Researcher: The target is the DUF5615 family PIN-like protein from an Ignavibacteria bacterium.

Target sequence: MSLLFDNNLSVKLVQLLSDCFPGSVHVIDIGMQNSNDLDIWKYAKDKDLTIVSKDKDFYHLSSALGSPPKLIWMIVGNCKIMDTVDIIRTNQEEIIDFILGGKDMLVLERSQI

Starting minibinder: QNLRARQTNGYGPPFDVNDPEELEKHAKAMYVRALREVKAEQGIELSYEELKKKIKEEKLEKFKKVLKKAKNMSFEEVMEKLKKLLQ

A model of the two together, with the target as the first chain:
């Protein structure tokens, strides 16, 4: 199960999550940190990567184009790197089920107050 | 505190249907998706950019009306309504 982390997430997530999501990459690792969202979308489709992002633009691309690629949309606000790691680790089984399942998008949303 | 995980086909919350900019962006996305399916049934494959150029403003407004009332509808139900607007 390989993830592709967008610019709004830390490149350090690749290493910090390498035990549960080996083979994951960040857009910096593939030289696409300045690419538009559609090009990143096409790359993820071609490489069978699941996009992870906090950006609503990927949500609209998922709506318009459907999977592949699959999208994990994190609606978690500005949180520290280790909070992001904890969210992903806590939901590892749901993420794996999602990647293997038939839905286009997994929304991870933090409940507040 | 509580984290919710929800799997979906790109329809339904979390966008705000009462925000005109969000509604328009989502309506355009669903228009592209519905048009792509209609064209695929005809054996025609169009790129994302080609599909966007075929969006007709009067039909887009009808799409917005469907999406405003689509709470509690399944993605498949919404898509069927939208595809009928393209016929």
């Amino acid at each position: 199960m390989s993830l592709l982390f967008d610019n709004n997430l830390s490149v350090k997530l690749v290493q910090l999550l390498s035990d549960c999501f080996p083979g994951s990459v960040h857009v910096i690792d593939i030289g696409m940190q300045n690419s538009n969202d559609l090009d990143i979308w096409k790359y993820a489709k071609d490489k069978d990567l699941t996009i992870v992002s906090k950006d609503k633009d990927f949500y609209h691309l998922s709506s318009a184009l459907g999977s592949p690629p699959k999208l994990i949309w994190m609606i978690v606000g500005n949180c520290k790197i280790m909070d992001t790691v904890d969210i992903i680790r806590t939901n590892q089984e749901e993420i794996i089920d999602f990647i293997l399942g038939g839905k286009d998008m997994l929304v991870l949303e933090r409940s507040q107050i | 505190q509580n984290l919710r995980a929800r799997q979906t086909n790109g329809y339904g919350p979390p966008f705000d249907v009462n925000d005109p900019e969000e509604l328009e962006k989502h309506a355009k996305a669903m228009y592209v998706r519905a048009l792509r399916e209609v064209k695929a049934e005809q054996g025609i494959e169009l790129s994302y950019e080609e599909l966007k150029k075929k969006i007709k403003e009067e039909k887009l407004e009808k799409f917005k009306k469907v999406l405003k009332k689509a709470k509690n509808m399944s993605f498949e139900e919404v898509m069927e309504k939208l595809k009928k607007l393209l016929q």

All structures and binding effects here are computed, not measured.

Would p.Arg6Lys/p.Phe15Tyr/p.Arg33Met be preferred over the starting binder? Arg6 pairs backbones with target Val107, and Phe15 rests on target Tyr59. Arg33 hydrogen-bonds to the target's backbone at Ser62 and Ser63 and salt-bridges its Asp104.

Modeller: No, the starting design is predicted to bind far better, and the variant has no reliable placement. Methionine cannot reproduce arginine's polar bonds, a plausible cause, though the mutations are not separated.

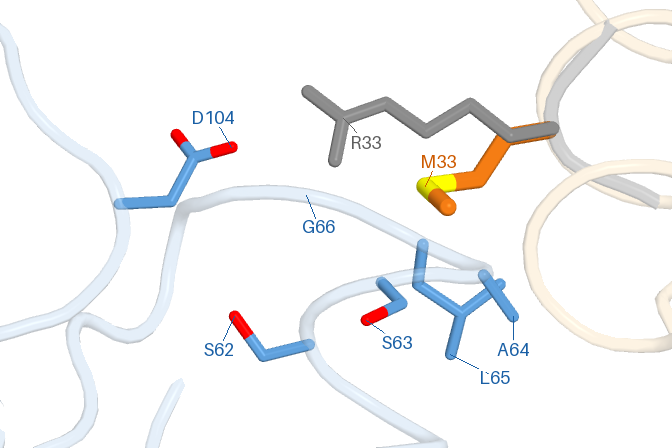
p.Arg33Met, overlaid on the earlier pose near target Ser62, Ser63 and Asp104, with the old side chain gray, the new orange and target residues blue. These views use one predicted model apiece and draw its polar contacts as dashes; only those that persist from model to model count as bonds in the text.

Researcher: What is expected of p.Ala29His/p.Val32Leu? In the binder's first helix, Ala29 touches target Ser63 and Ala64, and Val32 touches the same alanine.

Modeller: Probably much weaker binding, with no dependable pose. Two larger side chains may crowd this closely fitting patch.

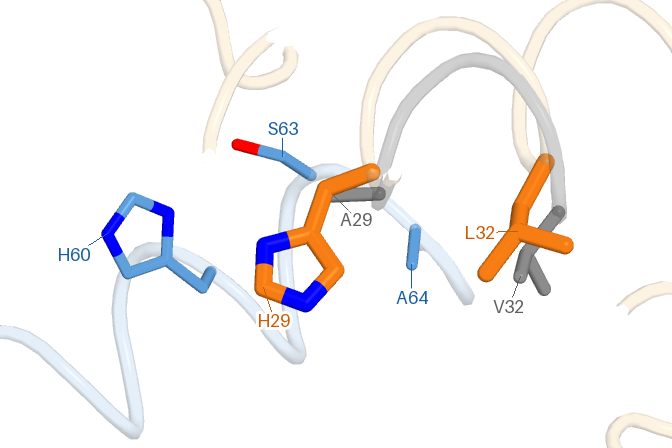
p.Ala29His/p.Val32Leu beside target His60, Ser63 and Ala64.

Researcher: Is binding lost with p.Ala5Val/p.Thr8Val/p.Tyr11Leu? On the binder's strand, Ala5 touches target Glu94, and Thr8 pairs backbones with target Asp104 and Met105. Loop residue Tyr11 has no steady contact.

Modeller: No, predicted binding improves, making this the best design so far. Val5 additionally reaches target Leu108, Val8 keeps the pairing, and Leu11 has no steady partner. Binder Arg6 gains a salt bridge to target Glu109. Valine suits strands and adds nonpolar surface, which may help.

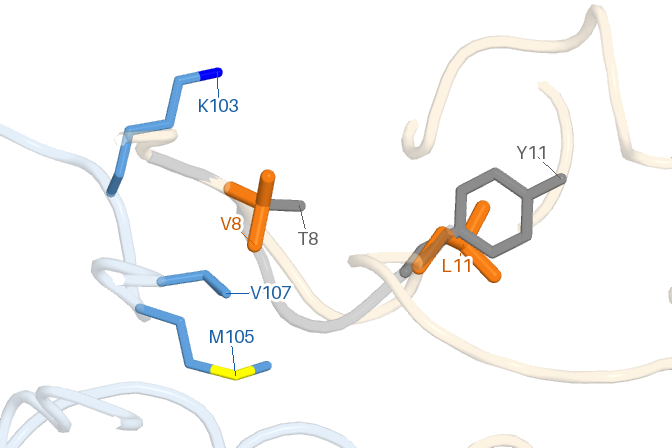
p.Thr8Val/p.Tyr11Leu near target Lys103, Met105 and Val107.

Researcher: Would p.Pro13Asp/p.Arg36Gln be preferred? Loop residue Pro13 grazes target Tyr59, Trp73 and Val107, while helical Arg36 hydrogen-bonds to target Leu65's backbone.

Modeller: No, the best design so far is predicted to bind better. Neither new residue holds a contact. Glutamine may be too short, and aspartate probably suits those nonpolar neighbors poorly.

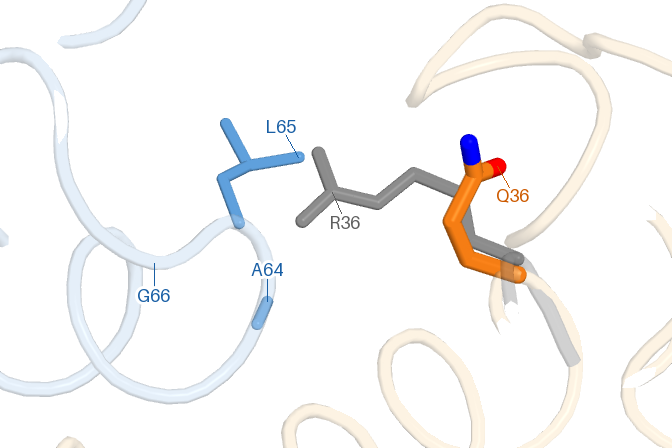
p.Arg36Gln near target Ala64, Leu65 and Gly66.

Researcher: What should p.Val5Asn/p.Gly10Leu/p.Val32Trp do? Val5 lies against target Glu94 and Leu108, Gly10's backbone bonds to target Ser63, and Val32 meets target Ala64.

Modeller: Probably diminish binding greatly, as no convincing complex emerges. Asparagine gives up nonpolar packing, leucine restricts the loop, and tryptophan adds bulk. Any could be responsible.

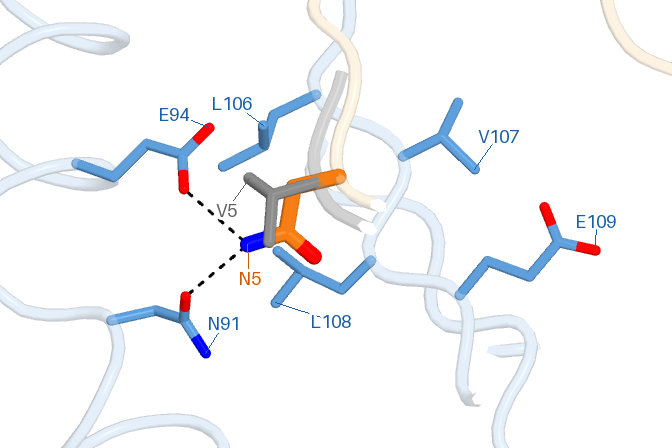
p.Val5Asn near target Glu94 and Leu108.

Researcher: Is binding lost with p.Arg6Pro/p.Glu22Ser? Arg6 bonds to target Val107 and Glu109, and helical Glu22 salt-bridges target Lys56.

Modeller: Yes, predicted binding declines sharply. Pro6 keeps a backbone bond to target Val107, but both salt bridges vanish, and binder Leu3 loses packing. Proline also lacks an amide hydrogen, which probably weakens the strand pairing.

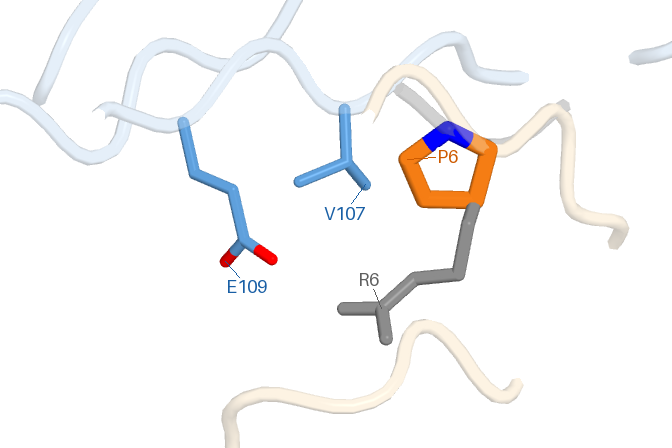
p.Arg6Pro beside target Val107 and Glu109.

Researcher: Would p.Ala29Thr/p.Leu82Gly be preferred? Ala29 sits against target Ser63 and Ala64, while Leu82, in the fourth helix, has no steady target contact.

Modeller: Yes, it is predicted to bind better, and both mutations carry forward. Thr29 keeps those contacts and hydrogen-bonds to target His60, while Gly82 stays off the interface. A compact hydroxyl-bearing side chain seems to fit here, though the binder's loop contacts also shift.

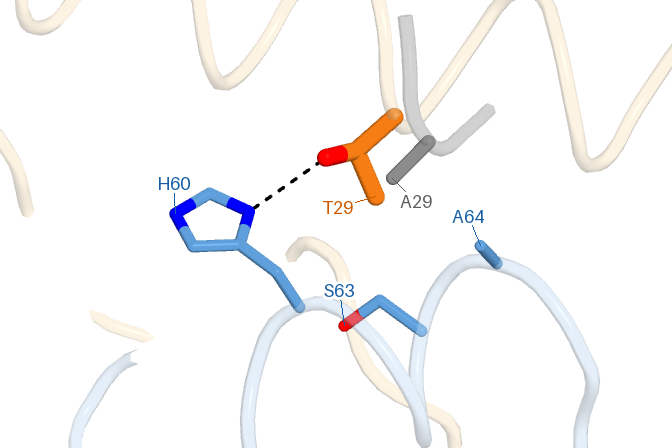
p.Ala29Thr beside target His60, Ser63 and Ala64.

Researcher: What is expected of p.Gln7Ile/p.Pro13Leu/p.Arg36Phe? Strand residue Gln7 hydrogen-bonds to target Glu94 and Asp97, Pro13 now rests on target Trp73, and Arg36 holds target Leu65.

Modeller: Probably far weaker binding, without a trustworthy pose. Isoleucine and phenylalanine cannot donate side-chain hydrogen bonds, so two polar anchors would likely go.

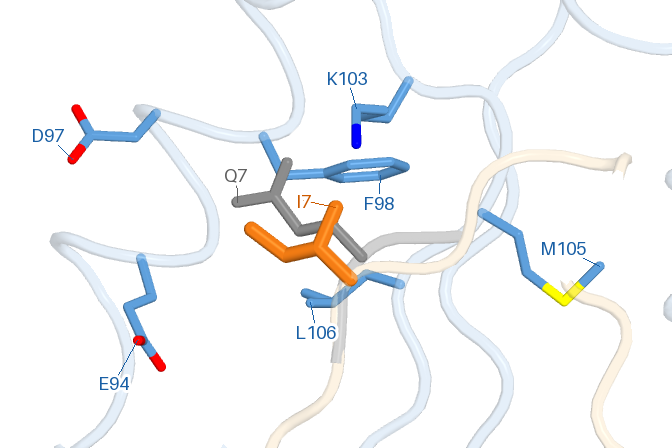
p.Gln7Ile near target Glu94, Asp97 and Phe98.

Researcher: Is binding lost with p.His26Ala/p.Glu49Arg? Helical His26 hydrogen-bonds to target Tyr59 and touches target His60. Glu49, in the second helix, touches target Leu38.

Modeller: Yes, predicted binding falls steeply. Ala26 loses those contacts, and Arg49 puts positive charge near target Lys42. Lost packing and repulsion may both contribute.

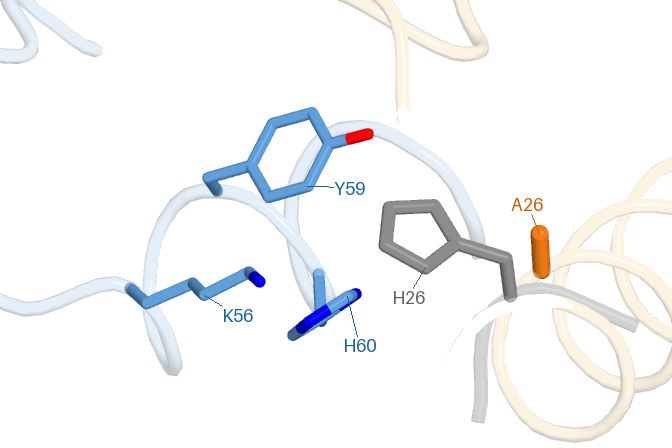
p.His26Ala near target Tyr59 and His60.

Researcher: Would p.Asn2Ile/p.Pro13Val/p.Arg33Asn be preferred? Asn2 pairs backbones with target Ser111, Pro13 meets target Trp73, and Arg33 bonds to target Ser63 and Asp104.

Modeller: No, the best design so far is strongly favored in the prediction, and the variant finds no reliable pose. Asparagine probably lacks arginine's reach, and losing proline may loosen the loop.

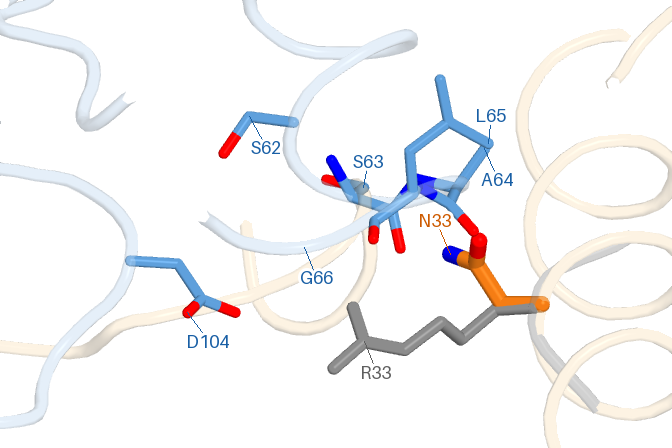
p.Arg33Asn, overlaid on the earlier pose near target Ser63 and Asp104.

Researcher: What should p.Gly10Arg/p.Arg36Glu do? Gly10 now only brushes target Ser63 and Met105, while Arg36 bonds to target Leu65's backbone.

Modeller: Probably diminish binding greatly, with the placement left uncertain. Glutamate cannot donate a hydrogen bond to a backbone carbonyl, and the loop may need glycine's small size.

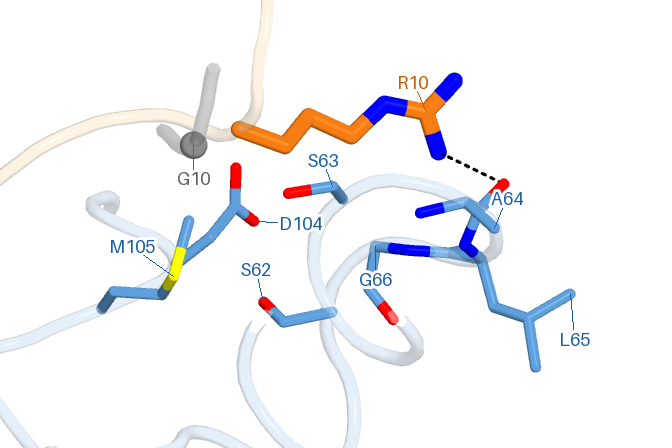
p.Gly10Arg near target Ser63, Asp104 and Met105.

Researcher: Is binding lost with p.Gly12Leu/p.Lys25Ala/p.Lys56Thr? Gly12 skims target Tyr59, and helical Lys25 salt-bridges target Asp57 and touches target His60. The binder's own Lys56, in a loop, has no steady contact.

Modeller: No, predicted binding improves, and all three carry forward. Leu12 and Ala25 make only glancing contact, and Thr56 none that lasts. Binder Arg36 gains a bond to target Ala64's backbone, but the salt bridges to target Asp57 and Asp104 disappear. The contacts do not readily explain the gain.

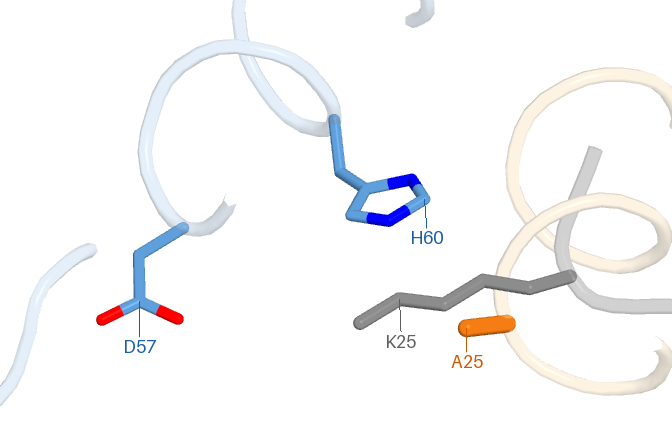
p.Lys25Ala near target Asp57 and His60.

Researcher: Would p.Val8Lys/p.Arg36Tyr be preferred? Val8 pairs with the target's strand and touches its Met105, while Arg36 bonds to the backbone of target Ala64 and Leu65.

Modeller: No, the best design so far is predicted to bind far better, and the variant has no settled pose. Tyrosine is unlikely to reproduce both bonds, and lysine brings charge near target Met105 and Lys103.

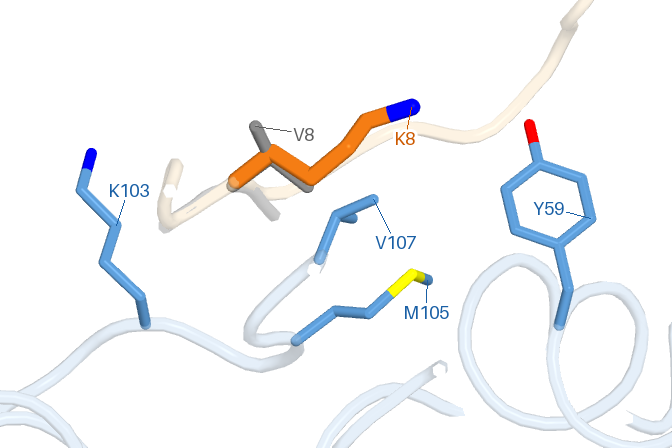
p.Val8Lys near target Lys103, Met105 and Val107.

Researcher: What is expected of p.Gln1Met/p.Arg33His/p.Glu49Arg? Gln1 grazes target Arg110, Arg33 bonds to target Ser63's backbone, and Glu49 now salt-bridges target Lys42.

Modeller: Probably much weaker binding, with no credible placement. Histidine may not reach the backbone, and Arg49 would turn attraction into repulsion.

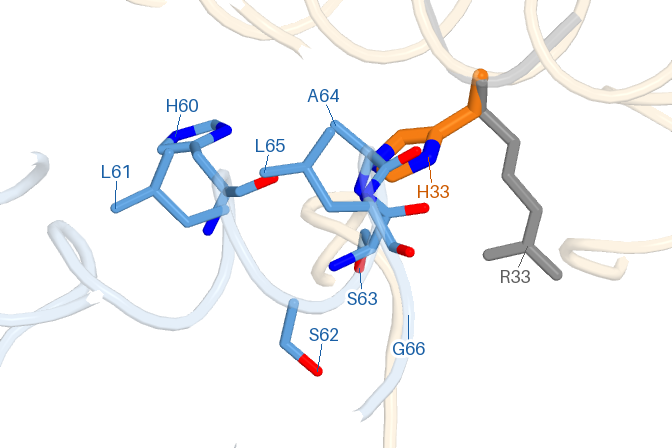
p.Arg33His, overlaid on the earlier pose near target Ser63 and Ala64.

Researcher: Is binding lost with p.Asn2Trp/p.Val8Tyr? Asn2 pairs backbones with target Ser111, and Val8 with target Asp104 and Met105.

Modeller: Yes, predicted binding declines. Both pairings survive and Trp2 adds packing, but Tyr8 leans on target Val107 instead of Met105. Binder Gln7 loses its bond to target Asp97, and binder Pro13 leaves target Trp73. The large rings may displace neighboring contacts.

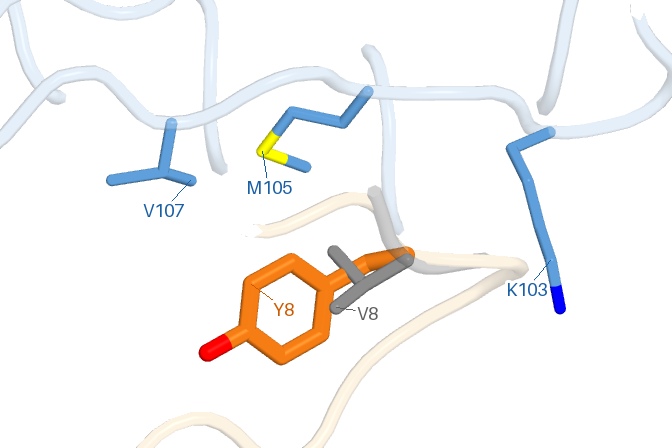
p.Val8Tyr near target Met105 and Val107.

Researcher: Would p.Lys39Tyr/p.Met73Glu be preferred? Neither helical Lys39 nor loop residue Met73 steadily touches the target.

Modeller: Yes, it is predicted to bind better, and both are kept. Neither new residue makes steady contact, so the interface offers no explanation. An effect on the binder's own fold is possible.

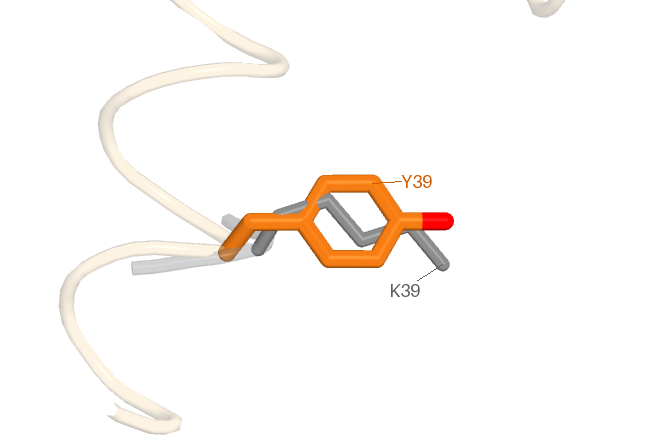
p.Lys39Tyr, with no target residue close enough to draw.

Researcher: Which design is best overall?

Modeller: That last variant, predicted to bind far better than the start, with a confidently modelled interface. It carries p.Ala5Val/p.Thr8Val/p.Tyr11Leu/p.Lys25Ala/p.Ala29Thr/p.Lys39Tyr/p.Lys56Thr/p.Met73Glu/p.Leu82Gly, together with p.Gly12Leu in the contact loop.

Final sequence: QNLRVRQVNGLLPPFDVNDPEELEAHAKTMYVRALREVYAEQGIELSYEELKKKITEEKLEKFKKVLKKAKNESFEEVMEKGKKLLQ

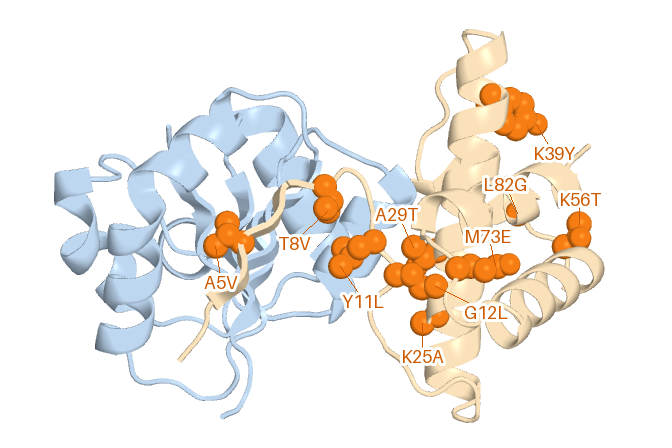
The final complex, with the target pale blue, the binder pale orange and side chains differing from the start as orange spheres.

Researcher: What does this target want from a binder?

Modeller: The predictions favor a strand that pairs backbones with the target between its Asp104 and Ser111. That strand does well with compact valines at 5 and 8, Arg6 facing target Glu109, and Gln7 donating hydrogen bonds to target Glu94 and Asp97. In the following loop, binder Leu11 and Pro13 cover target Tyr59, with the proline also on target Trp73.

They also favor a helix lying along the target from Tyr59 to Leu65. It uses His26 for ring packing, modestly sized Thr29 and Val32, and long hydrogen-bond donors, Arg33 and Arg36, to reach the target's backbone. From the second helix, Tyr48 covers target Leu38, Leu61 and Leu65, and acidic Glu49 meets target Lys42.

The predictions disfavor proline in the strand, bulk at binder positions 8, 10 and 32, positive charge at 49, and replacing Pro13, Arg33 or Arg36. Every variant combines mutations, so each preference for a single position remains an inference.